# Reading side-chain swaps in a nanobody against ribosome-binding factor A

The target, ribosome-binding factor A from the Parcubacteria group: MHYRKEKLESLIGQLLSKEIVRTIETPDALITIINVSLDDKLETAKVYVEIFPDSRGKEVKKELKEKARALRHFLVKKINIRKVPDIVFK

The starting nanobody: QVQLQESGGGLVQPGGSLRLSCAASGSSISGNSVGWYRQAPGKQREPVAISTSFMPPFYAEPVKGRFTISRDNAQNKVYLQMNSLKPEDTAVYYCWLFSPETGRNSWGQGTQVTVSS

Predicted structure:
Amino acid sequence: MHYRKEKLESLIGQLLSKEIVRTIETPDALITIINVSLDDKLETAKVYVEIFPDSRGKEVKKELKEKARALRHFLVKKINIRKVPDIVFK
Amino acid sequence: QVQLQESGGGLVQPGGSLRLSCAASGSSISGNSVGWYRQAPGKQREPVAISTSFMPPFYAEPVKGRFTISRDNAQNKVYLQMNSLKPEDTAVYYCWLFSPETGRNSWGQGTQVTVSS
């Protein structure tokens, strides 16, 4: 299956938004994906997040970065393409 | 340089409605994330509603079902319809834009919303 850049950005954003809520333990914090940006070769997806309150930002972003490999694996299971982009949280 | 200008704030009774408007200039809102934040006296600025180009809008829990964000890409404007207003909604409301291309946030000057009898 072949995706255009924008469709893949949308799909990654929607899937990760649901999966993060399900799997990341963040009591008293809200994680919101505010954008997804793929490079032109579709090899890396920058996933921009905001975390509220600001005081939880560093801790929660660290957990997201630690889980990036597992979250990419989730995308591999859900997206039928030959190579799913690496996920970088920003 | 992106510039954001809010309008539509004011004084309203509890249960009333207001519609905030944000005119963007210097860049298109198309392809960018846009939204509304608010800051009440003595509190941190918090998100209210966020519209991306690729996901359903985000709404903060206290405003779900009462507030609706929308955008008009052709007029380069962002709106916040606020219904069933409560005194707890009293705050300065800020228009916000995030550009993934530059990685930069842009903020408006804020518009005061006061909900009081």
């Amino acid at each position: 299956m072949h995706y255009r850049k924008e469709k893949l950005e949308s799909l990654i954003g929607q899937l990760l938004s649901k999966e993060i809520v399900r799997t990341i333990e963040t009591p008293d914090a809200l994680i919101t994906i505010i954008n997804v940006s793929l490079d032109d070769k579709l090899e890396t997806a920058k996933v921009y997040v905001e975390i509220f309150p600001d005081s939880r930002g560093k801790e929660v972003k660290k957990e997201l970065k630690e889980k990036a490999r597992a979250l990419r694996h989730f995308l591999v299971k859900k997206i039928n393409i030959r190579k799913v982009p690496d996920i970088v949280f920003k | 340089q992106v510039q954001l200008q809010e309008s539509g704030g004011g004084l309203v009774q509890p249960g009333g409605s207001l519609r905030l408007s944000c005119a963007a200039s210097g860049s298109s809102i198309s392809g960018n994330s846009v939204g509304w934040y608010r800051q009440a006296p003595g509190k941190q600025r918090e998100p209210v509603a966020i519209s991306t180009s690729f996901m359903p809008p985000f709404y903060a829990e206290p405003v779900k079902g009462r507030f609706t964000i929308s955008r008009d890409n052709a007029q380069n404007k962002v709106y916040l319809q606020m219904n069933s207003l409560k005194p707890e909604d009293t705050a300065v409301y800020y228009c916000w834009l995030f550009s993934p291309e530059t990685g930069r946030n842009s903020w408006g000057q804020g518009t005061q919303v006061t909900v009081s009898s």

The site spans target strands carrying T32, I34, N35, Y48, E50 and F52, and a neighbouring helix running through E9, S10, G13 and Q14. The binder meets it with all three CDR loops and some framework residues. Numbering is sequential along each chain, with no antibody scheme.

Every structure and binding effect here is computed, and none is measured. Each variant is built on and compared with the baseline, the best design so far. Swaps are always in the binder.

## 1. G103->N

G103, in CDR3, has no steady contact with the target. What verdict would you give G103->N?

Neutral: predicted binding is about flat. The asparagine only grazes target Y48, probably too lightly to matter, and the swap is not kept.

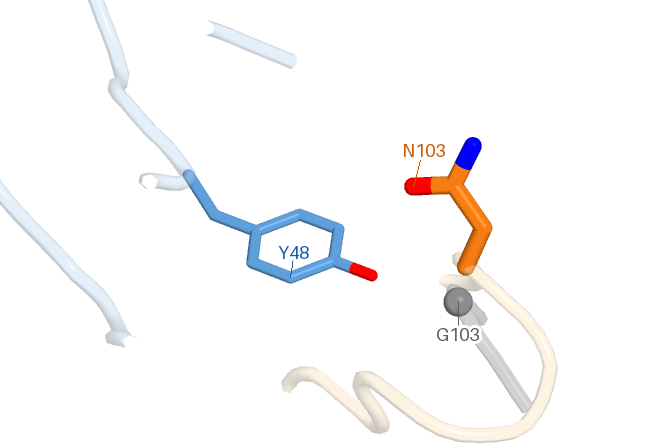
G103->N beside target Y48, with the old side chain gray, the new one orange and target residues blue. Dashes in these pictures mark polar contacts in a single prediction; the text follows the consensus of the predictions, so the two can differ.

## 2. I50->N

I50, in CDR2, brushes target T32 and I34. Should you expect I50->N to boost binding?

No, expect little change. Asparagine brushes the same residues, which suggests that this position contributes little in the starting pose. I50 stays.

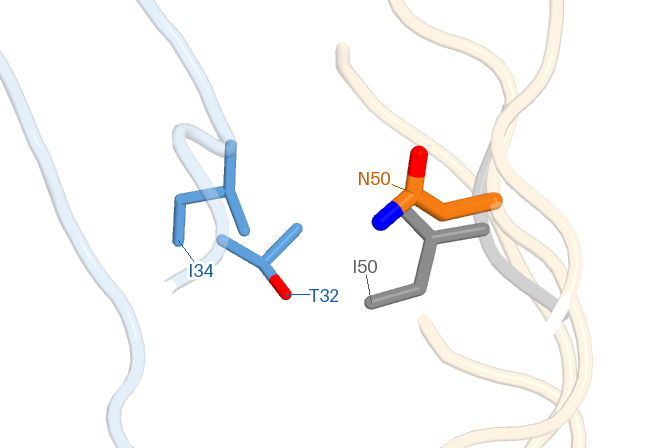
I50->N with target T32 and I34.

## 3. F98->I

F98, in CDR3, rests against target I34, N35 and Y48. What is the consequence of F98->I?

Greatly reduced binding is predicted, and no reliable pose emerges. Isoleucine is hydrophobic too, but its short, branched shape may fail to cover the surface that the flat ring spans.

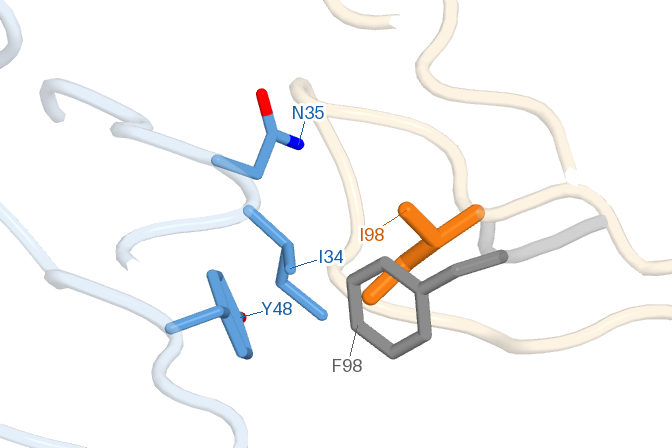
F98->I with target I34, N35 and Y48.

## 4. F58->N

F58, in CDR2, lies against target L30 and T32. Is the F58->N variant a stronger binder than the baseline, or a weaker one?

A stronger one, by prediction, and it becomes the baseline. N58 hydrogen-bonds to target T32, and binder I50 settles against that threonine too, although binder S33 and F54 each lose a hydrogen bond. A small amide plausibly suits the threonine's hydroxyl better than a bulky ring does.

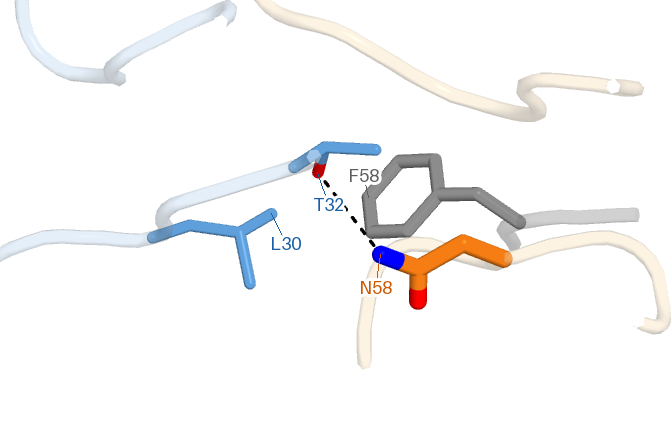
F58->N with target L30 and T32.

## 5. S33->V + I50->N

S33, in CDR1, hydrogen-bonds to the backbone of target I34, while I50 now presses on target T32 and I34. How would you judge S33->V + I50->N?

Very unfavourable: predicted binding falls sharply, with no dependable pose. Valine cannot make the serine's hydrogen bond, making it a suspect. However, I50 is more engaged than when asparagine was tolerated there, so either swap could contribute.

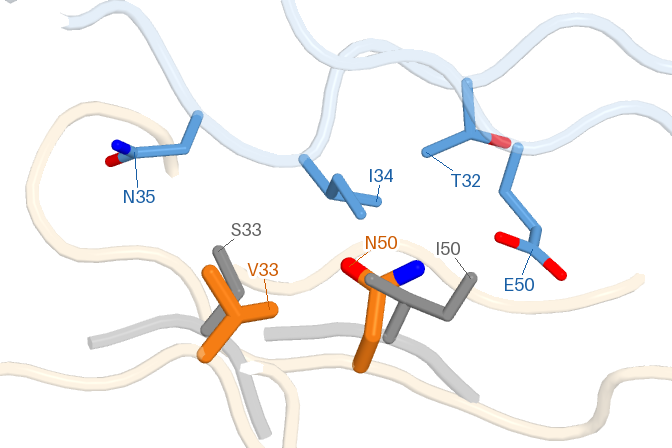
S33->V + I50->N with target T32, I34, N35 and E50.

## 6. F98->L

F98 still covers target I34, N35 and Y48. Is F98->L likely to improve binding?

No, expect a steep decline. The complex cannot be modelled with confidence. This baseline seems to depend on the ring's broad packing, which leucine cannot match.

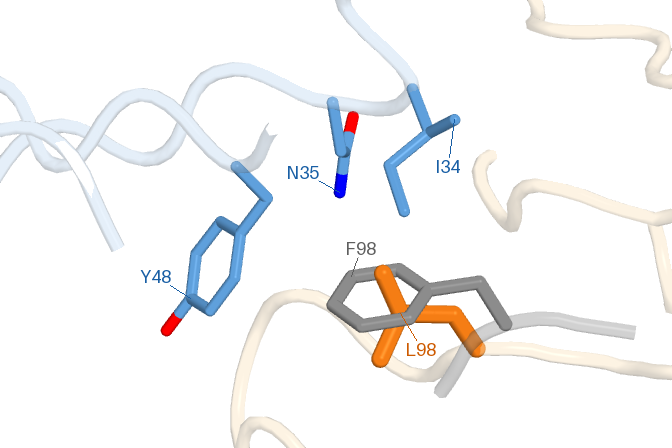
F98->L with target I34, N35 and Y48.

## 7. I50->L + P100->V

I50 sits against target T32 and I34, and P100, in CDR3, against target N35. What does I50->L + P100->V do to binding?

It reduces predicted binding. L50 keeps T32 but loses I34, while V100 still touches N35. The lost packing may matter, as may the loss of proline's rigidity, and this variant cannot separate them.

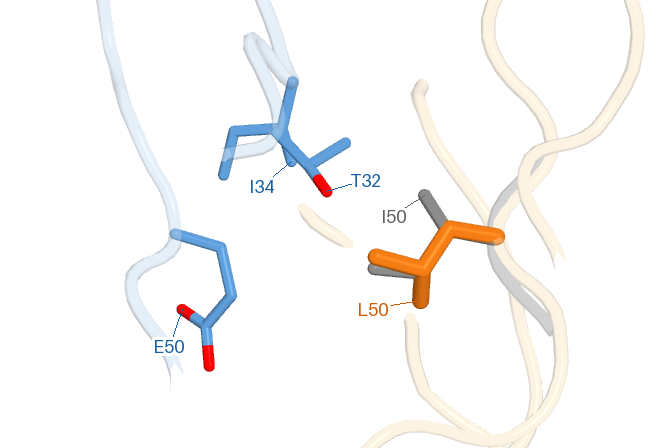
I50->L with target T32, I34 and E50.

## 8. G31->Y + F98->E

G31, in CDR1, makes no lasting target contact, whereas F98 lies across target I34, N35 and Y48. Does G31->Y + F98->E give a stronger binder or a weaker one?

A far weaker one is predicted, with no trustworthy pose. Glutamate would bring a charge against largely nonpolar surface, a likely penalty, though tyrosine could also disturb CDR1.

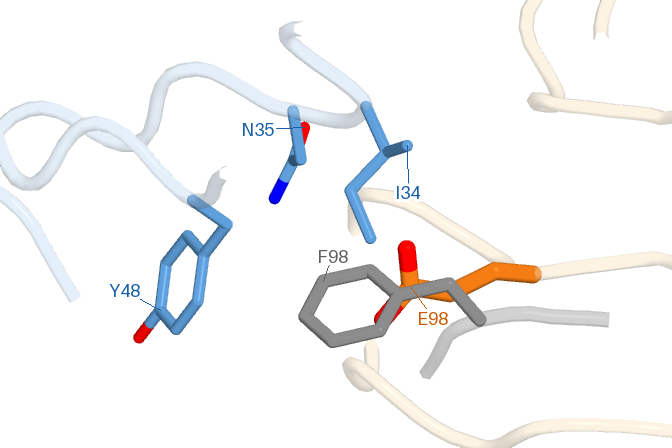
F98->E with target I34, N35 and Y48.

## 9. P100->R + G103->N

P100 rests on target N35, and G103 skims target Y48. What is your verdict on P100->R + G103->N?

Favourable: predicted binding goes up, and both swaps enter the baseline. R100 forms a salt bridge with target E9, while N103 hydrogen-bonds to target N35 and leans on Y48. Charge pairing and amide pairing both suit these partners. G103->N alone was neutral on an earlier baseline, hinting that arginine matters, but the gain belongs to the pair.

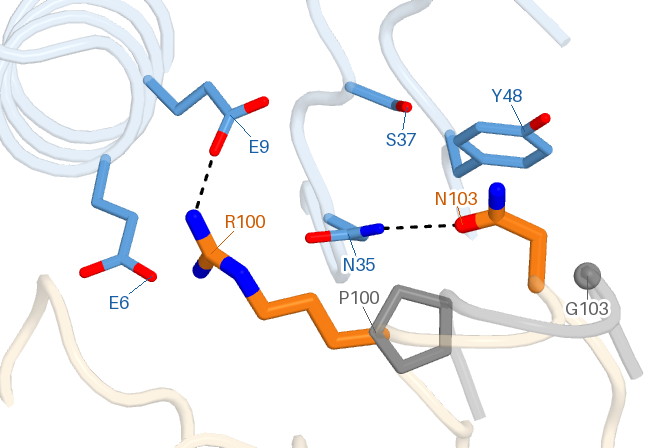
P100->R + G103->N with target E6, E9, N35, S37 and Y48, the old binder superimposed on the new pose.

## 10. S33->Y + I50->Q

S33 nestles against target I34 and bonds to its backbone, while I50 contacts target T32. Should you expect a boost from S33->Y + I50->Q?

No, expect a large decline, with no convincing pose. Tyrosine is probably too big for the serine's place, although glutamine's share of the loss is unknown.

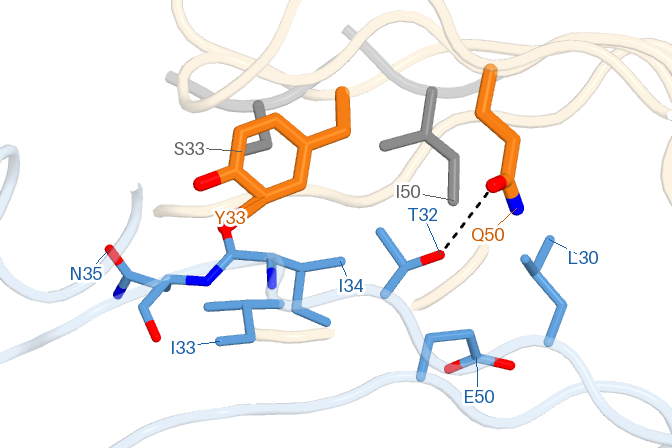
S33->Y + I50->Q with target L30, T32, I33, I34, N35 and E50.

## 11. S33->G

S33 has the same close hold on target I34. What follows from S33->G, which removes the side chain?

Predicted binding is much reduced. G33 makes no steady target contact, and new contacts from binder T52 and R100 do not compensate. Since glycine adds no bulk, the result suggests that the serine's hydrogen bond is itself valuable.

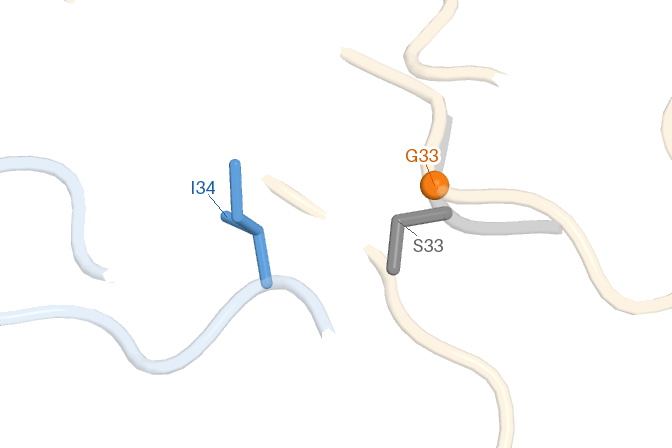
S33->G with target I34.

## 12. F54->L + N103->I

F54, in CDR2, bridges target S10, G13 and Q14 on the helix and I33 and I34 on the strand. N103 bonds to target N35 and touches Y48. Is F54->L + N103->I stronger than the baseline, or weaker?

Much weaker, by prediction. L54 loses Q14 and I34, and I103 keeps Y48 but cannot hydrogen-bond to N35. Either loss could explain the fall.

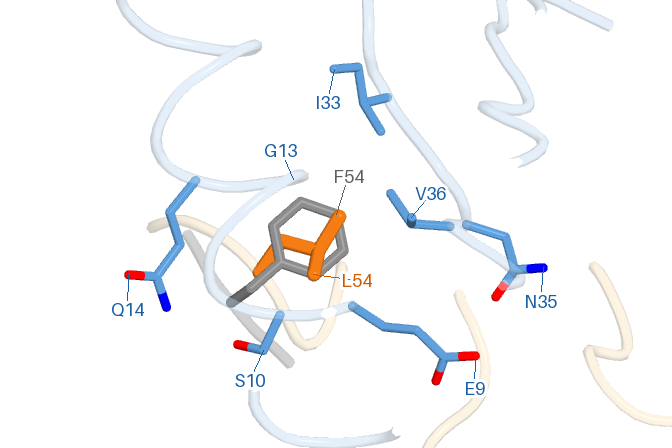
F54->L with target E9, S10, G13, Q14, I33, N35 and V36.

## 13. S53->I

S53, in CDR2, has no consistent target partner. How would you rate S53->I?

Neutral: computed binding stays about level. Isoleucine scarcely reaches target Q14, so the added hydrophobic surface probably goes unused. S53 stays.

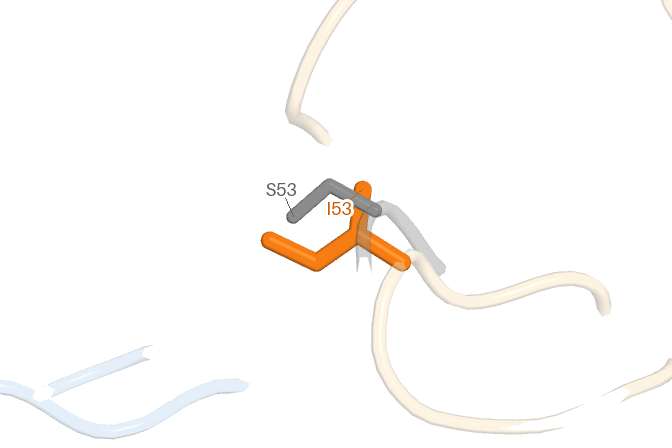
S53->I, with no target residue near enough to be drawn.

## 14. N58->H

N58 hydrogen-bonds to target T32. Would you expect N58->H to strengthen binding?

No, a decline is predicted. Histidine keeps the bond, so the contacts do not readily explain the result. With phenylalanine also behind asparagine here, a ring may simply fit less well.

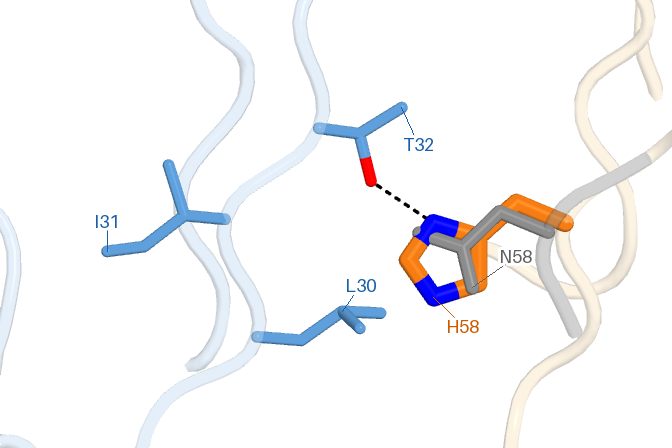
N58->H with target L30, I31 and T32.

## 15. S33->M

S33 still bonds to the backbone of target I34. What is the effect of S33->M?

Sharply reduced binding is predicted, and no pose is reliable. Methionine is longer and has no hydroxyl. Every replacement tried here is consistent with a need for a small hydrogen-bonding side chain.

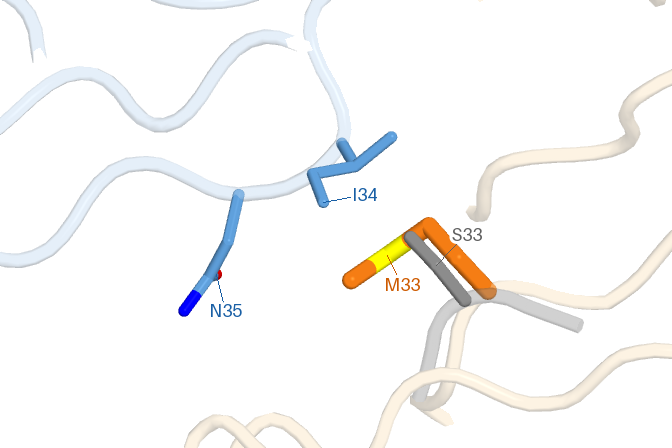
S33->M with target I34 and N35.

## 16. M55->S

M55, in CDR2, lies along the target helix at Q14, S17 and K18. Which better describes the M55->S variant, stronger or weaker?

Stronger, by prediction, and it becomes the baseline. S55 only brushes target S17, but binder F54 gains target N35 and V36, and binder N58 gains target L30. Binder Q44 lets go of target F52 and D54. Removing a long side chain from this polar stretch may let CDR2 sit better on the strands.

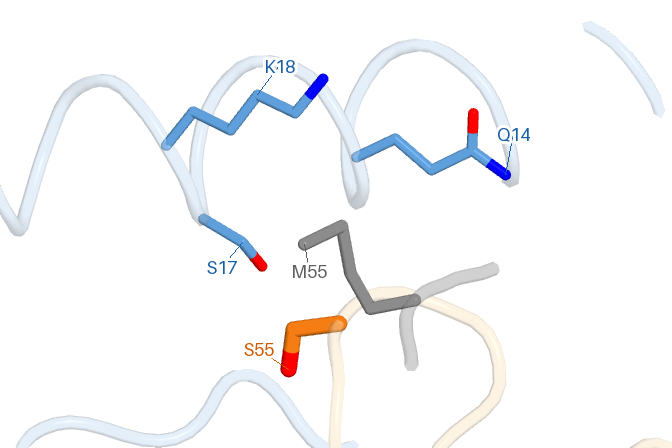
M55->S with target Q14, S17 and K18.

## 17. F98->L

F98 continues to span target I34, N35 and Y48. What verdict would you give F98->L on this baseline?

Neutral: predicted binding is about flat, and F98 stays. Leucine keeps I34 and N35 but loses Y48, while binder R100 gains a hydrogen bond to N35. The same swap was very costly in variant 6, so the swaps adopted since may have made the interface less dependent on the ring.

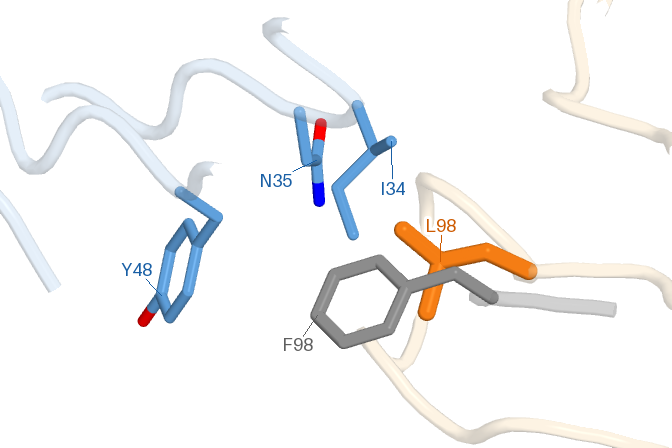
F98->L with target I34, N35 and Y48.

## The resulting design

The best design overall is variant 16, carrying M55->S + F58->N + P100->R + G103->N. It is predicted to bind far better than the start, and its interface is modelled with confidence.

Its sequence: QVQLQESGGGLVQPGGSLRLSCAASGSSISGNSVGWYRQAPGKQREPVAISTSFSPPNYAEPVKGRFTISRDNAQNKVYLQMNSLKPEDTAVYYCWLFSRETNRNSWGQGTQVTVSS

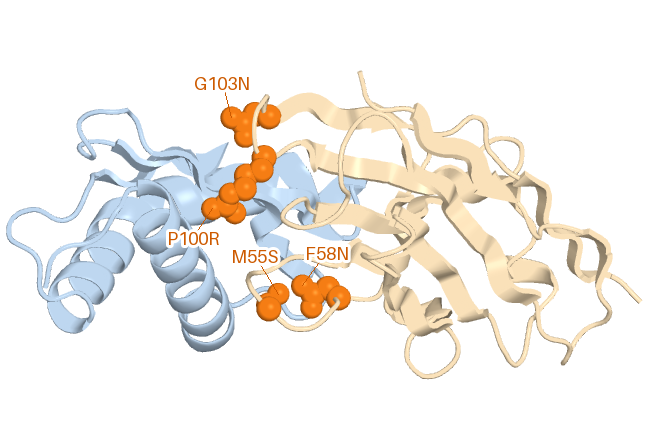
The final complex, with the target pale blue, the binder pale orange and side chains that differ from the start as orange spheres.

## What this target wants

The predictions favour an interface centred on target I34. Binder S33 bonds to its backbone, while T52, F54, W96 and F98 pack around it. F54 also reaches the helix, and F98 reaches target Y48, so aromatic rings are the safer choice at both, although F54 was never changed alone. Binder I50 packs on target T32, E50 and F52, supported by framework Y37, P47 and A60, whose roles are untested.

Around this core, the predictions favour polar side chains with specific partners: asparagine at binder 58 for target T32, and arginine at 100 together with asparagine at 103 for target E9 and N35. At 55, a small serine does better than methionine.

They argue against replacing S33, placing a ring at 58, or shrinking F98 before the surrounding interface can support it. Side chains that merely graze the target, such as isoleucine at binder 53, offer no predicted gain on their own.